Designing a minibinder against a virion structural protein

How does a small protein grip a surface that offers mostly short side chains? The site on this target, a virion structural protein, centers on a helix rich in alanine, with leucine, valine and tyrosine alongside. Next to it lies a stretch of serines and exposed backbone. A binder has to cover the nonpolar part while finding hydrogen-bond partners for any polar groups it shields from water.

Target sequence: MAVALDLTKTPKAAFYDLLTKSTTALPDGAVFTDDDLTATAITAVSGRDDGANTSVLLTPVSTSTLVYGEAKTVYYVRKDIASYNIEKAITDDLSNWDASHAAASALAYLVANFSSSMVASDITVADPVTNVDETVSVGVTIVADHLTLFGNITLVITSSETRLNTAEIPNTQDGFSAGS

Starting binder sequence: SEALEKLIRAMAAELEAMAYAIYILEKMIKRGEVGGQARENLERFKQNYMDLMEAYEEALERAQ

Structure prediction before any mutation:
């Protein structure tokens, strides 16, 4: 049974929900946690007939009361961040999107509009690029070993400044006319 | 242990990044530059920050 990704949960909590719902042999009310399993070696995979795009190595914790045995690789689907309807066109002060601030601004924006559980270590934010039309592009990539997400998006920032720059004032003005 | 100290440093770095993101997000909300779910998401994110701060403080106690 497919499980919707709960973007309010941490990646690990969401992943354990998937495992718990998929494991029908669990007693009623039992859920997997870090007390039972470790999840390592999260890796993208391709070409699988079952549609899975990710492998992960699950290793039982020796003191678990729910699970024992050998470590095993399981396969599942991580969600592409680009598949979500995140508004990528942003109007903001461009100083918030310079090289010093772009990572914090991208995180804040994604927390606001995508996932309140996102943290700085979930993403890599590329240096800002000023486009020909003077908008700023900021690439955001989900880290490769993220447990529930993959992919990348580009945020495009248009300046919120509405005031005229003094560069638009001609250096030379017409003089005042003499009265006739 | 070295593992615990590395975890403590990672938690501290994450808390600093989250605090700055909270600051930025509050500015975005004041300017109306984010969607209608932003205030609710900010409150959840603040709770996540407080939970991580608590875990960080517990880790510091164990490192003594």
């Amino acid at each position: 049974m497919a499980v919707a990704l709960d973007l309010t949960k941490t990646p690990k909590a969401a992943f354990y929900d998937l495992l718990t719902k998929s494991t029908t042999a669990l007693p009623d009310g039992a859920v997997f946690t870090d007390d039972d399993l470790t999840a390592t070696a999260i890796t993208a995979v391709s070409g699988r007939d079952d549609g899975a795009n990710t492998s992960v190595l699950l290793t039982p914790v020796s003191t678990s009361t729910l699970v024992y045995g050998e470590a095993k690789t399981v396969y599942y689907v991580r969600k592409d961040i680009a598949s979500y309807n995140i508004e990528k066109a942003i109007t903001d002060d461009l100083s918030n999107w310079d090289a010093s601030h772009a990572a914090a601004s991208a995180l804040a924006y994604l927390v606001a509009n995508f996932s309140s559980s996102m943290v700085a270590s979930d993403i890599t934010v590329a240096d800002p690029v000023t486009n020909v039309d003077e908008t700023v592009s900021v690439g955001v990539t989900i880290v490769a070993d993220h447990l529930t997400l993959f992919g990348n998006i580009t945020l495009v920032i248009t300046s919120s400044e509405t005031r005229l720059n003094t560069a638009e004032i001609p250096n030379t003005q017409d003089g005042f006319s003499a009265g006739s | 242990s070295e593992a615990l100290e590395k975890l403590i440093r990672a938690m501290a770095a994450e808390l600093e990044a989250m605090a700055y993101a909270i600051y930025i997000l509050e500015k975005m909300i004041k300017r109306g530059e984010v969607g209608g779910q932003a205030r609710e998401n900010l409150e959840r994110f603040k709770q996540n920050y407080m939970d991580l701060m608590e875990a960080y403080e517990e880790a510091l106690e164990r490192a003594q």

The 64-residue binder meets the site with two helices and the loop between them. Each candidate mutates the running best, which at first is the starting design. All structures and outcomes here are computed rather than measured, with each effect judged at a predicted interface.

1. The binder with R31→Q + F45→L is predicted to be a much weaker hit than the running best. In the starting binder, R31 on the first helix only grazes target D92, while F45 on the second rests against target V111. The candidate has no reliable placement on the target, so its new contacts cannot be read. A smaller leucine may cover the valine less well, but the effects of the two mutations cannot be separated. Neither is kept.

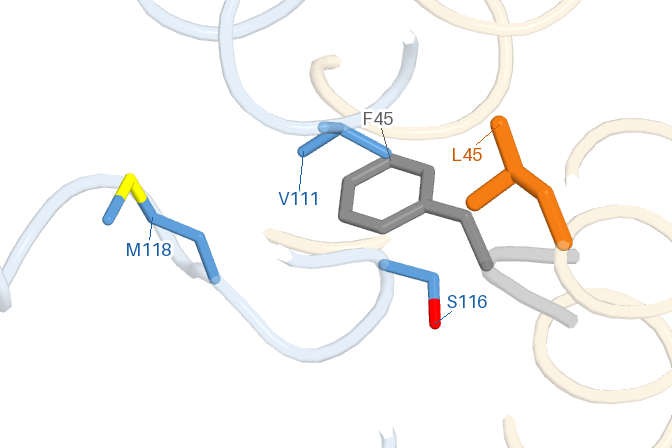
F45→L is shown near target V111, S116 and M118, with the old side chain gray, the new one orange and target residues blue. These views use one predicted model apiece and draw its polar contacts as dashes; only those that persist from model to model count as bonds in the text.

2. I24→N renders the binder far less potent in the prediction. Binder I24 projects from the first helix onto target S105 and A108, and with asparagine there, no convincing complex forms. An alanine methyl group offers an amide nothing to bond with, so the mutation probably trades a nonpolar contact for the cost of stripping water from a polar group. Isoleucine stays.

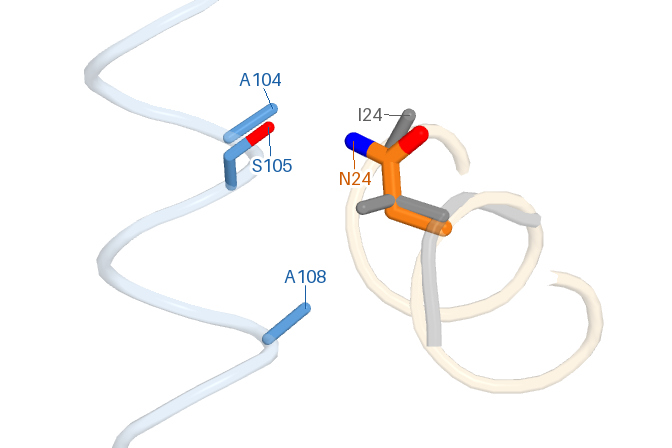
I24→N is shown beside target A104, S105 and A108.

3. M28→L + V34→T is flagged by the model as probably much looser than the running best. Binder M28, on the first helix, touches target Y109, and V34 in the binder's loop lies against target Y109 and A112. The candidate's position on the target is uncertain. Leucine branches where methionine is slender, and threonine puts a hydroxyl in place of a methyl, so either could disturb this nonpolar cluster. Both are dropped.

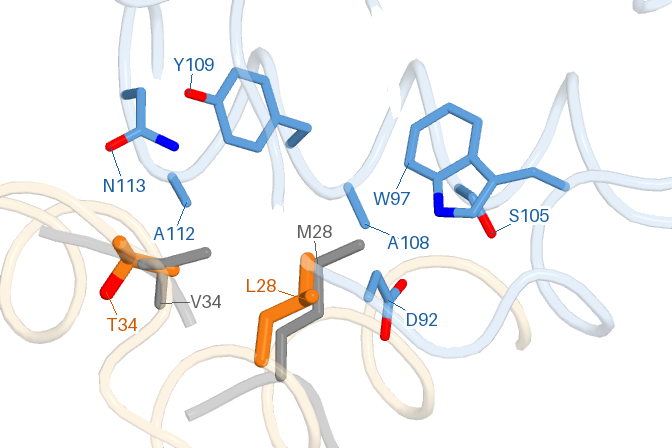
M28→L + V34→T appears among target residues including A108, Y109 and A112.

4. Per the model, binding after R44→H + F45→H moves upward relative to the running best. On the binder's second helix, H44 retains arginine's contacts with target T8 and S116 and adds a hydrogen bond to S116. Binder H45 still covers target V111, as phenylalanine does, and also bonds to the backbone of target S116. A ring with polar nitrogens plausibly suits this border between nonpolar helix and polar loop, though neither mutation can be credited alone. The gain comes even though binder Y20 loses contact with target H101 and binder E14 loses its packing against target A120. This candidate becomes the running best.

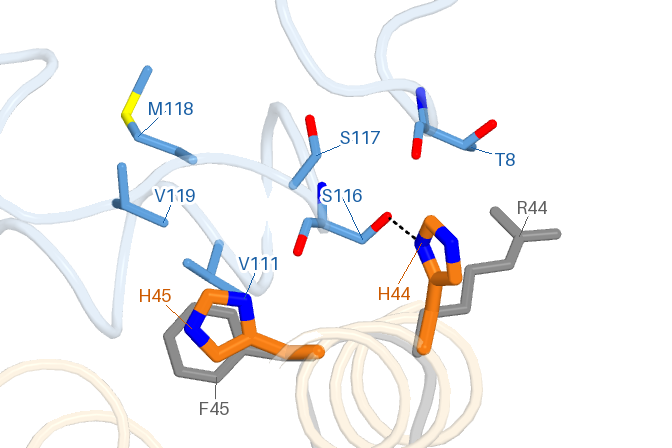
R44→H + F45→H is drawn with target residues including T8, V111 and S116.

5. The predicted outcome of I24→F is a large loss of binding. In the running best, I24 sits against target A108, whereas the phenyl ring lies against target H101 and A104 instead. Being nonpolar is evidently not enough here: the ring may be too bulky to occupy isoleucine's place over the alanine. The mutation is set aside.

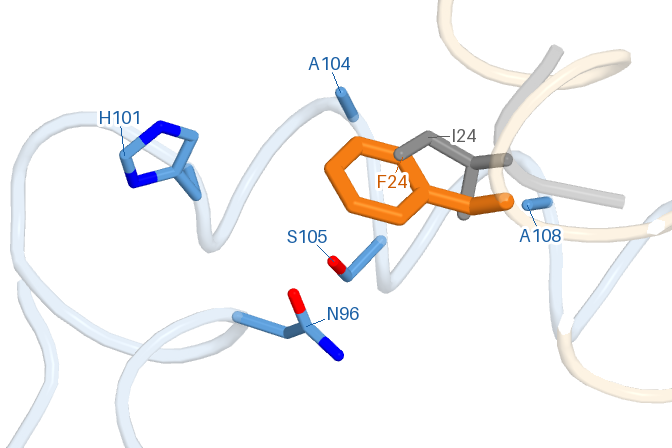
I24→F is shown with target residues including H101, A104 and A108.

6. If E14→K goes ahead, the running best is expected to remain the better binder by far. E14, on the binder's first helix, touches target V119 and hydrogen-bonds to the backbone of target A120 and S121, as well as to the S121 side chain. The lysine version yields no trustworthy complex. A carboxylate accepts hydrogen bonds from backbone amides and hydroxyls, while charged lysine can only donate them, which likely explains the result. E14 stays.

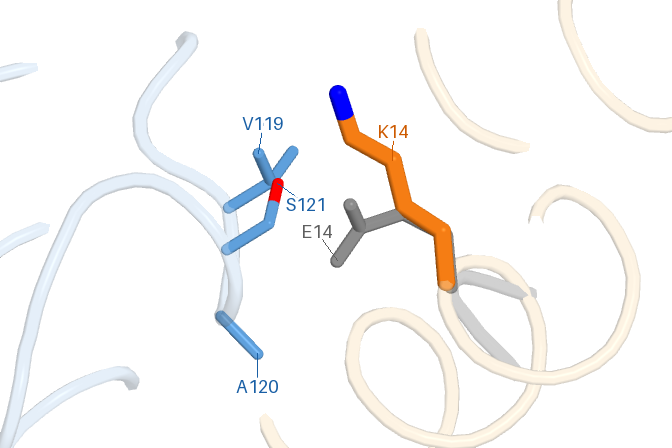
E14→K, laid onto the earlier design's pose, is shown near target V119, A120 and S121.

7. The binder with I24→Q is computed to be a much weaker hit than the running best. Isoleucine's contact with target A108 gives way to an arrangement too uncertain to interpret. Glutamine reaches farther than asparagine but ends in the same amide, suggesting that extra length does not make up for polarity at this spot. The running best is unchanged.

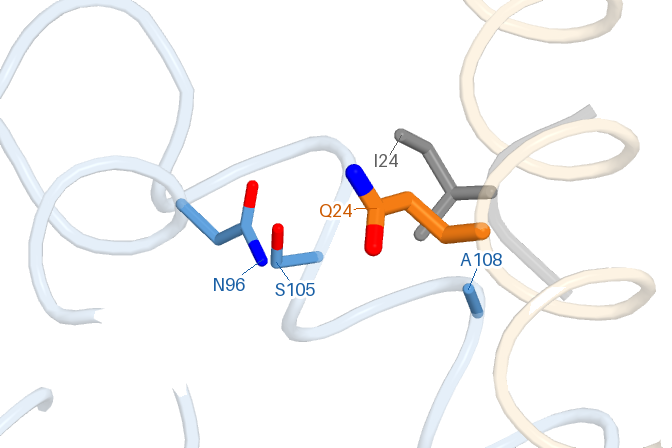
I24→Q appears alongside target N96, S105 and A108.

8. R31→V renders the binder less potent, according to the model. With the two histidines in place, binder R31 forms a salt bridge with target D92. Valine, short and uncharged, makes no lasting contact with the target, and binder M28 also loses the contact it now has with target A108. Removing the charge pair is a likely cause, perhaps together with that nearby loosening. Arginine is retained.

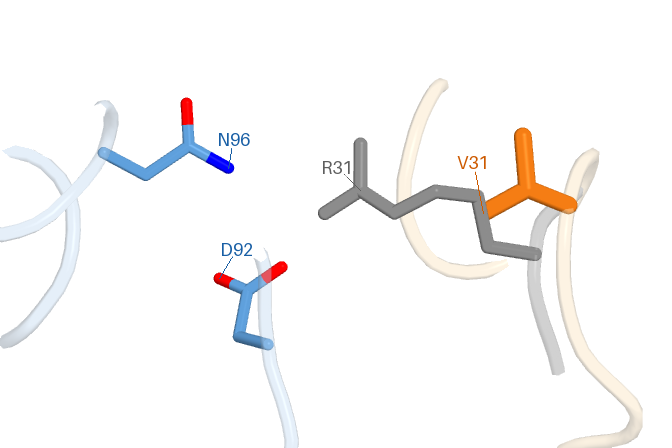
R31→V is drawn near target D92 and N96.

9. M28→W + H45→I is flagged in the prediction as probably far looser than the running best. Where methionine touches target A108, tryptophan spreads across target D92, W97, S105, A108 and Y109 and hydrogen-bonds to D92. Binder I45 still meets target V111 but cannot supply histidine's bond to the S116 backbone. Elsewhere, binder N41 gains contact with target V111, while binder M18, L25 and V34 part from target V119, V111 and A112, respectively. The large ring may pry the surfaces apart, the missing bond may matter, or both. Neither mutation is carried forward.

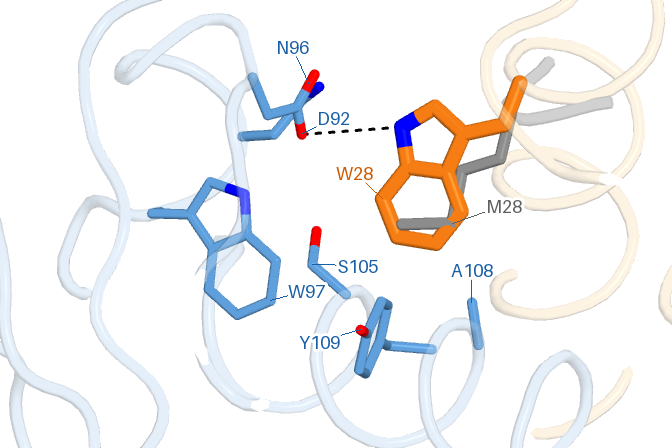
M28→W is shown among target residues including D92, W97, A108 and Y109.

10. Per the model, binding after E14→Y moves sharply downward from the running best. Glutamate bonds to target A120 and S121, whereas the tyrosine candidate cannot be placed with any assurance. A bulky ring with a neutral hydroxyl is probably a poor substitute for a carboxylate. Since tyrosine is uncharged, the earlier lysine result need not reflect positive charge alone. Glutamate is kept.

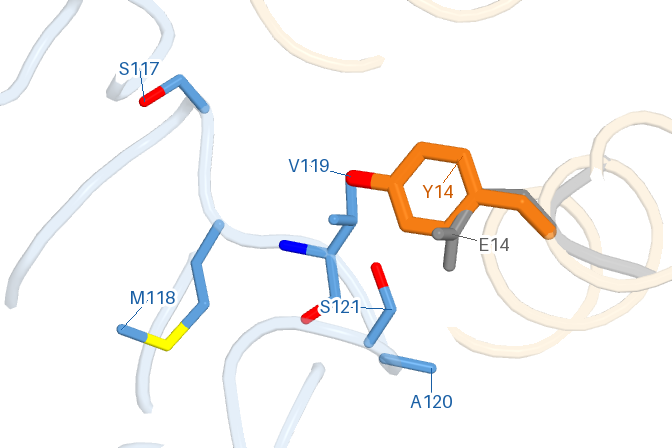
E14→Y, superimposed on the earlier design's pose, appears beside target S117 through S121.

11. The computed outcome of Y20→Q + I24→K is a large loss of binding. These residues sit a turn apart on the binder's first helix, with Y20 against target A104 and I24 against target A108. No dependable bound arrangement emerges once they change. Setting an amide and a charge opposite alanines is probably costly, although the sensitivity of position 24 means that lysine alone could account for the result. Both are discarded.

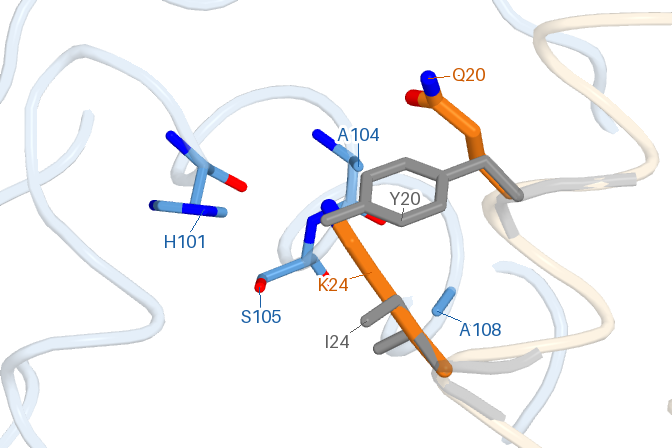
Y20→Q + I24→K is laid onto the earlier design's pose near target H101, A104, S105 and A108.

12. If A21→S goes ahead, the running best is predicted to be much the better binder. A21, on the binder's first helix, nestles against target L107, and the serine version finds no well-defined place on the target. The mutation adds only an oxygen, but where helices approach closely, a hydroxyl may have neither room nor a bonding partner. Alanine stays.

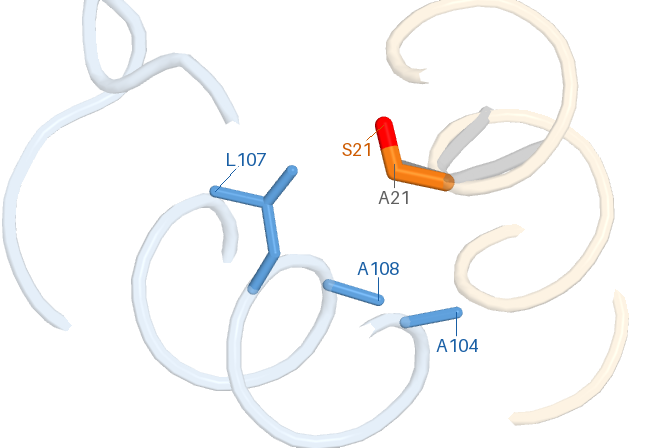
A21→S is shown facing target A104, L107 and A108.

13. The binder with H44→E is modelled as a weaker hit than the running best. Like histidine, glutamate touches target T8 and S116 and hydrogen-bonds to S116, so the contacts do not explain the difference. Partly burying a charge is one possible cost. H44 is retained.

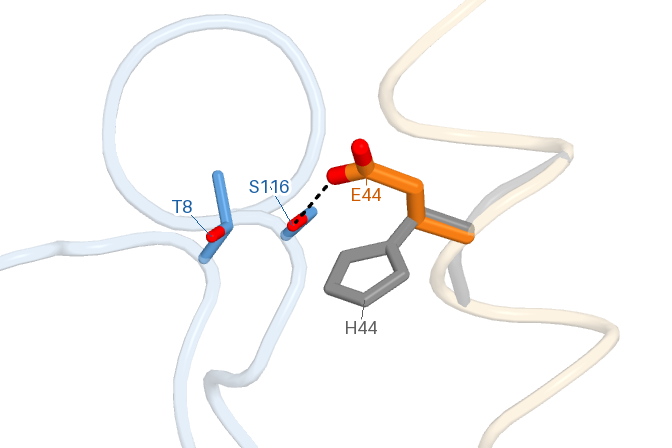
H44→E is drawn beside target T8 and S116.

14. Y20→L renders the binder more potent in the prediction. Leucine rests on target A104 just as tyrosine does, and neighboring binder I24 regains contact with target S105. In the running best, tyrosine already lacks its original hydrogen bond to target H101, so there may be little to lose by removing it. A smaller nonpolar side chain plausibly lets the helices settle together. L20 joins H44 and H45 in the new running best.

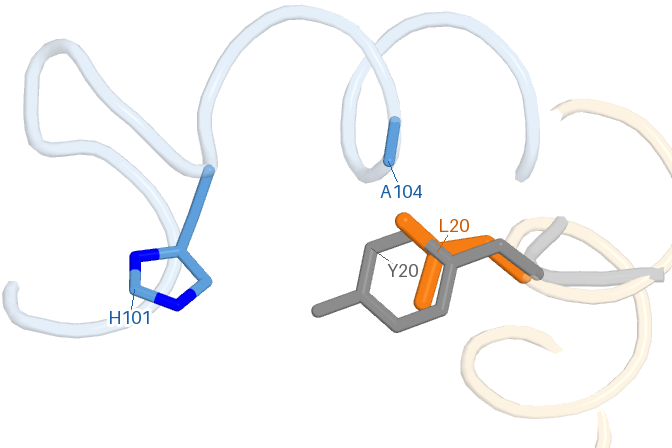
Y20→L appears next to target H101 and A104.

15. V34→R is flagged by the model as probably much looser than the running best. Valine tucks the binder's loop against target Y109 and A112, while arginine leaves the complex unresolved. A long, charged side chain seems ill suited to this compact nonpolar contact. The earlier pair containing V34→T fits a need for nonpolar character here, without proving it. Valine stays.

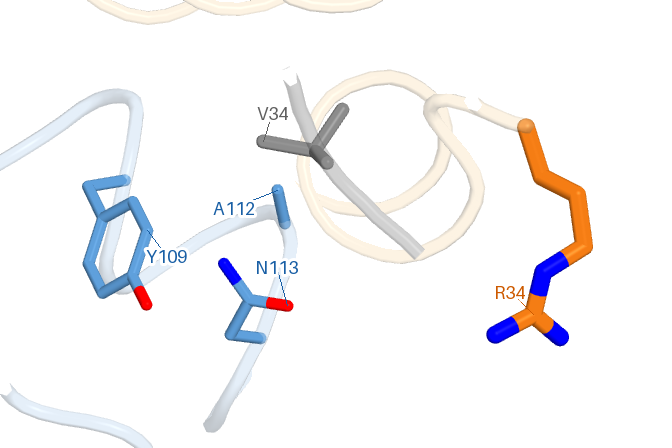
V34→R, placed on the earlier design's pose, is shown with target Y109, A112 and N113.

16. Per the model, binding after N41→R moves steeply downward relative to the running best. N41, on the binder's second helix, hydrogen-bonds to the backbone of target V111 and A112 and touches target A112 and S116. Arginine keeps that packing and extends it to target N113, but its backbone bonds shift to A112 and N113. Binder R31 also recovers its salt bridge with target D92. These contacts do not readily explain so large a drop, though the short amide may simply fit the gap better. N41 is kept.

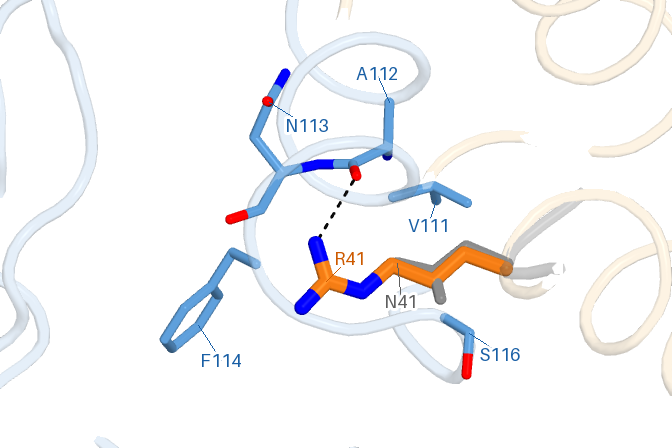
N41→R is drawn among target residues including V111, A112, N113 and S116.

The best design overall is candidate 14, which carries Y20→L + R44→H + F45→H. It is predicted to bind far better than the starting design, and its interface is modelled with confidence.

Final binder sequence: SEALEKLIRAMAAELEAMALAIYILEKMIKRGEVGGQARENLEHHKQNYMDLMEAYEEALERAQ

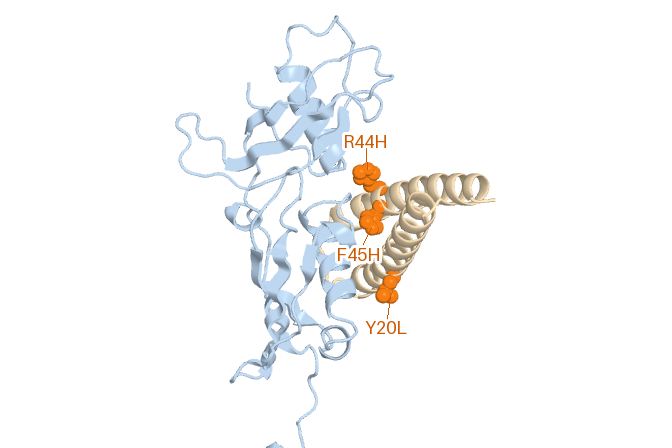
The whole final complex is shown with the target pale blue, the binder pale orange and the side chains that differ from the start as orange spheres.

Against this target's alanine-rich helix, the predictions favor small to medium nonpolar side chains. Binder L20 covers target A104, binder A21 fits against target L107 and A108, and binder I24 spans target A104, S105 and A108. Binder L25, M28, V34 and A38 extend the patch over target Y109, V111 and A112, although L25 and A38 are untested.

Along the polar border, the predictions favor side chains that hydrogen-bond to the target's backbone: glutamate at binder position 14 for target A120 and S121, asparagine at 41 for target V111 and A112, and histidines at 44 and 45 for target T8 and S116. Arginine is preferred to valine at binder position 31, though its salt bridge comes and goes.

The predictions disfavor polar groups at binder positions 21 and 24, a phenyl ring at 24, arginine at 34 or 41, glutamate at 44, and lysine or tyrosine at 14. A larger side chain that touches more of the target does not by itself bring better predicted binding.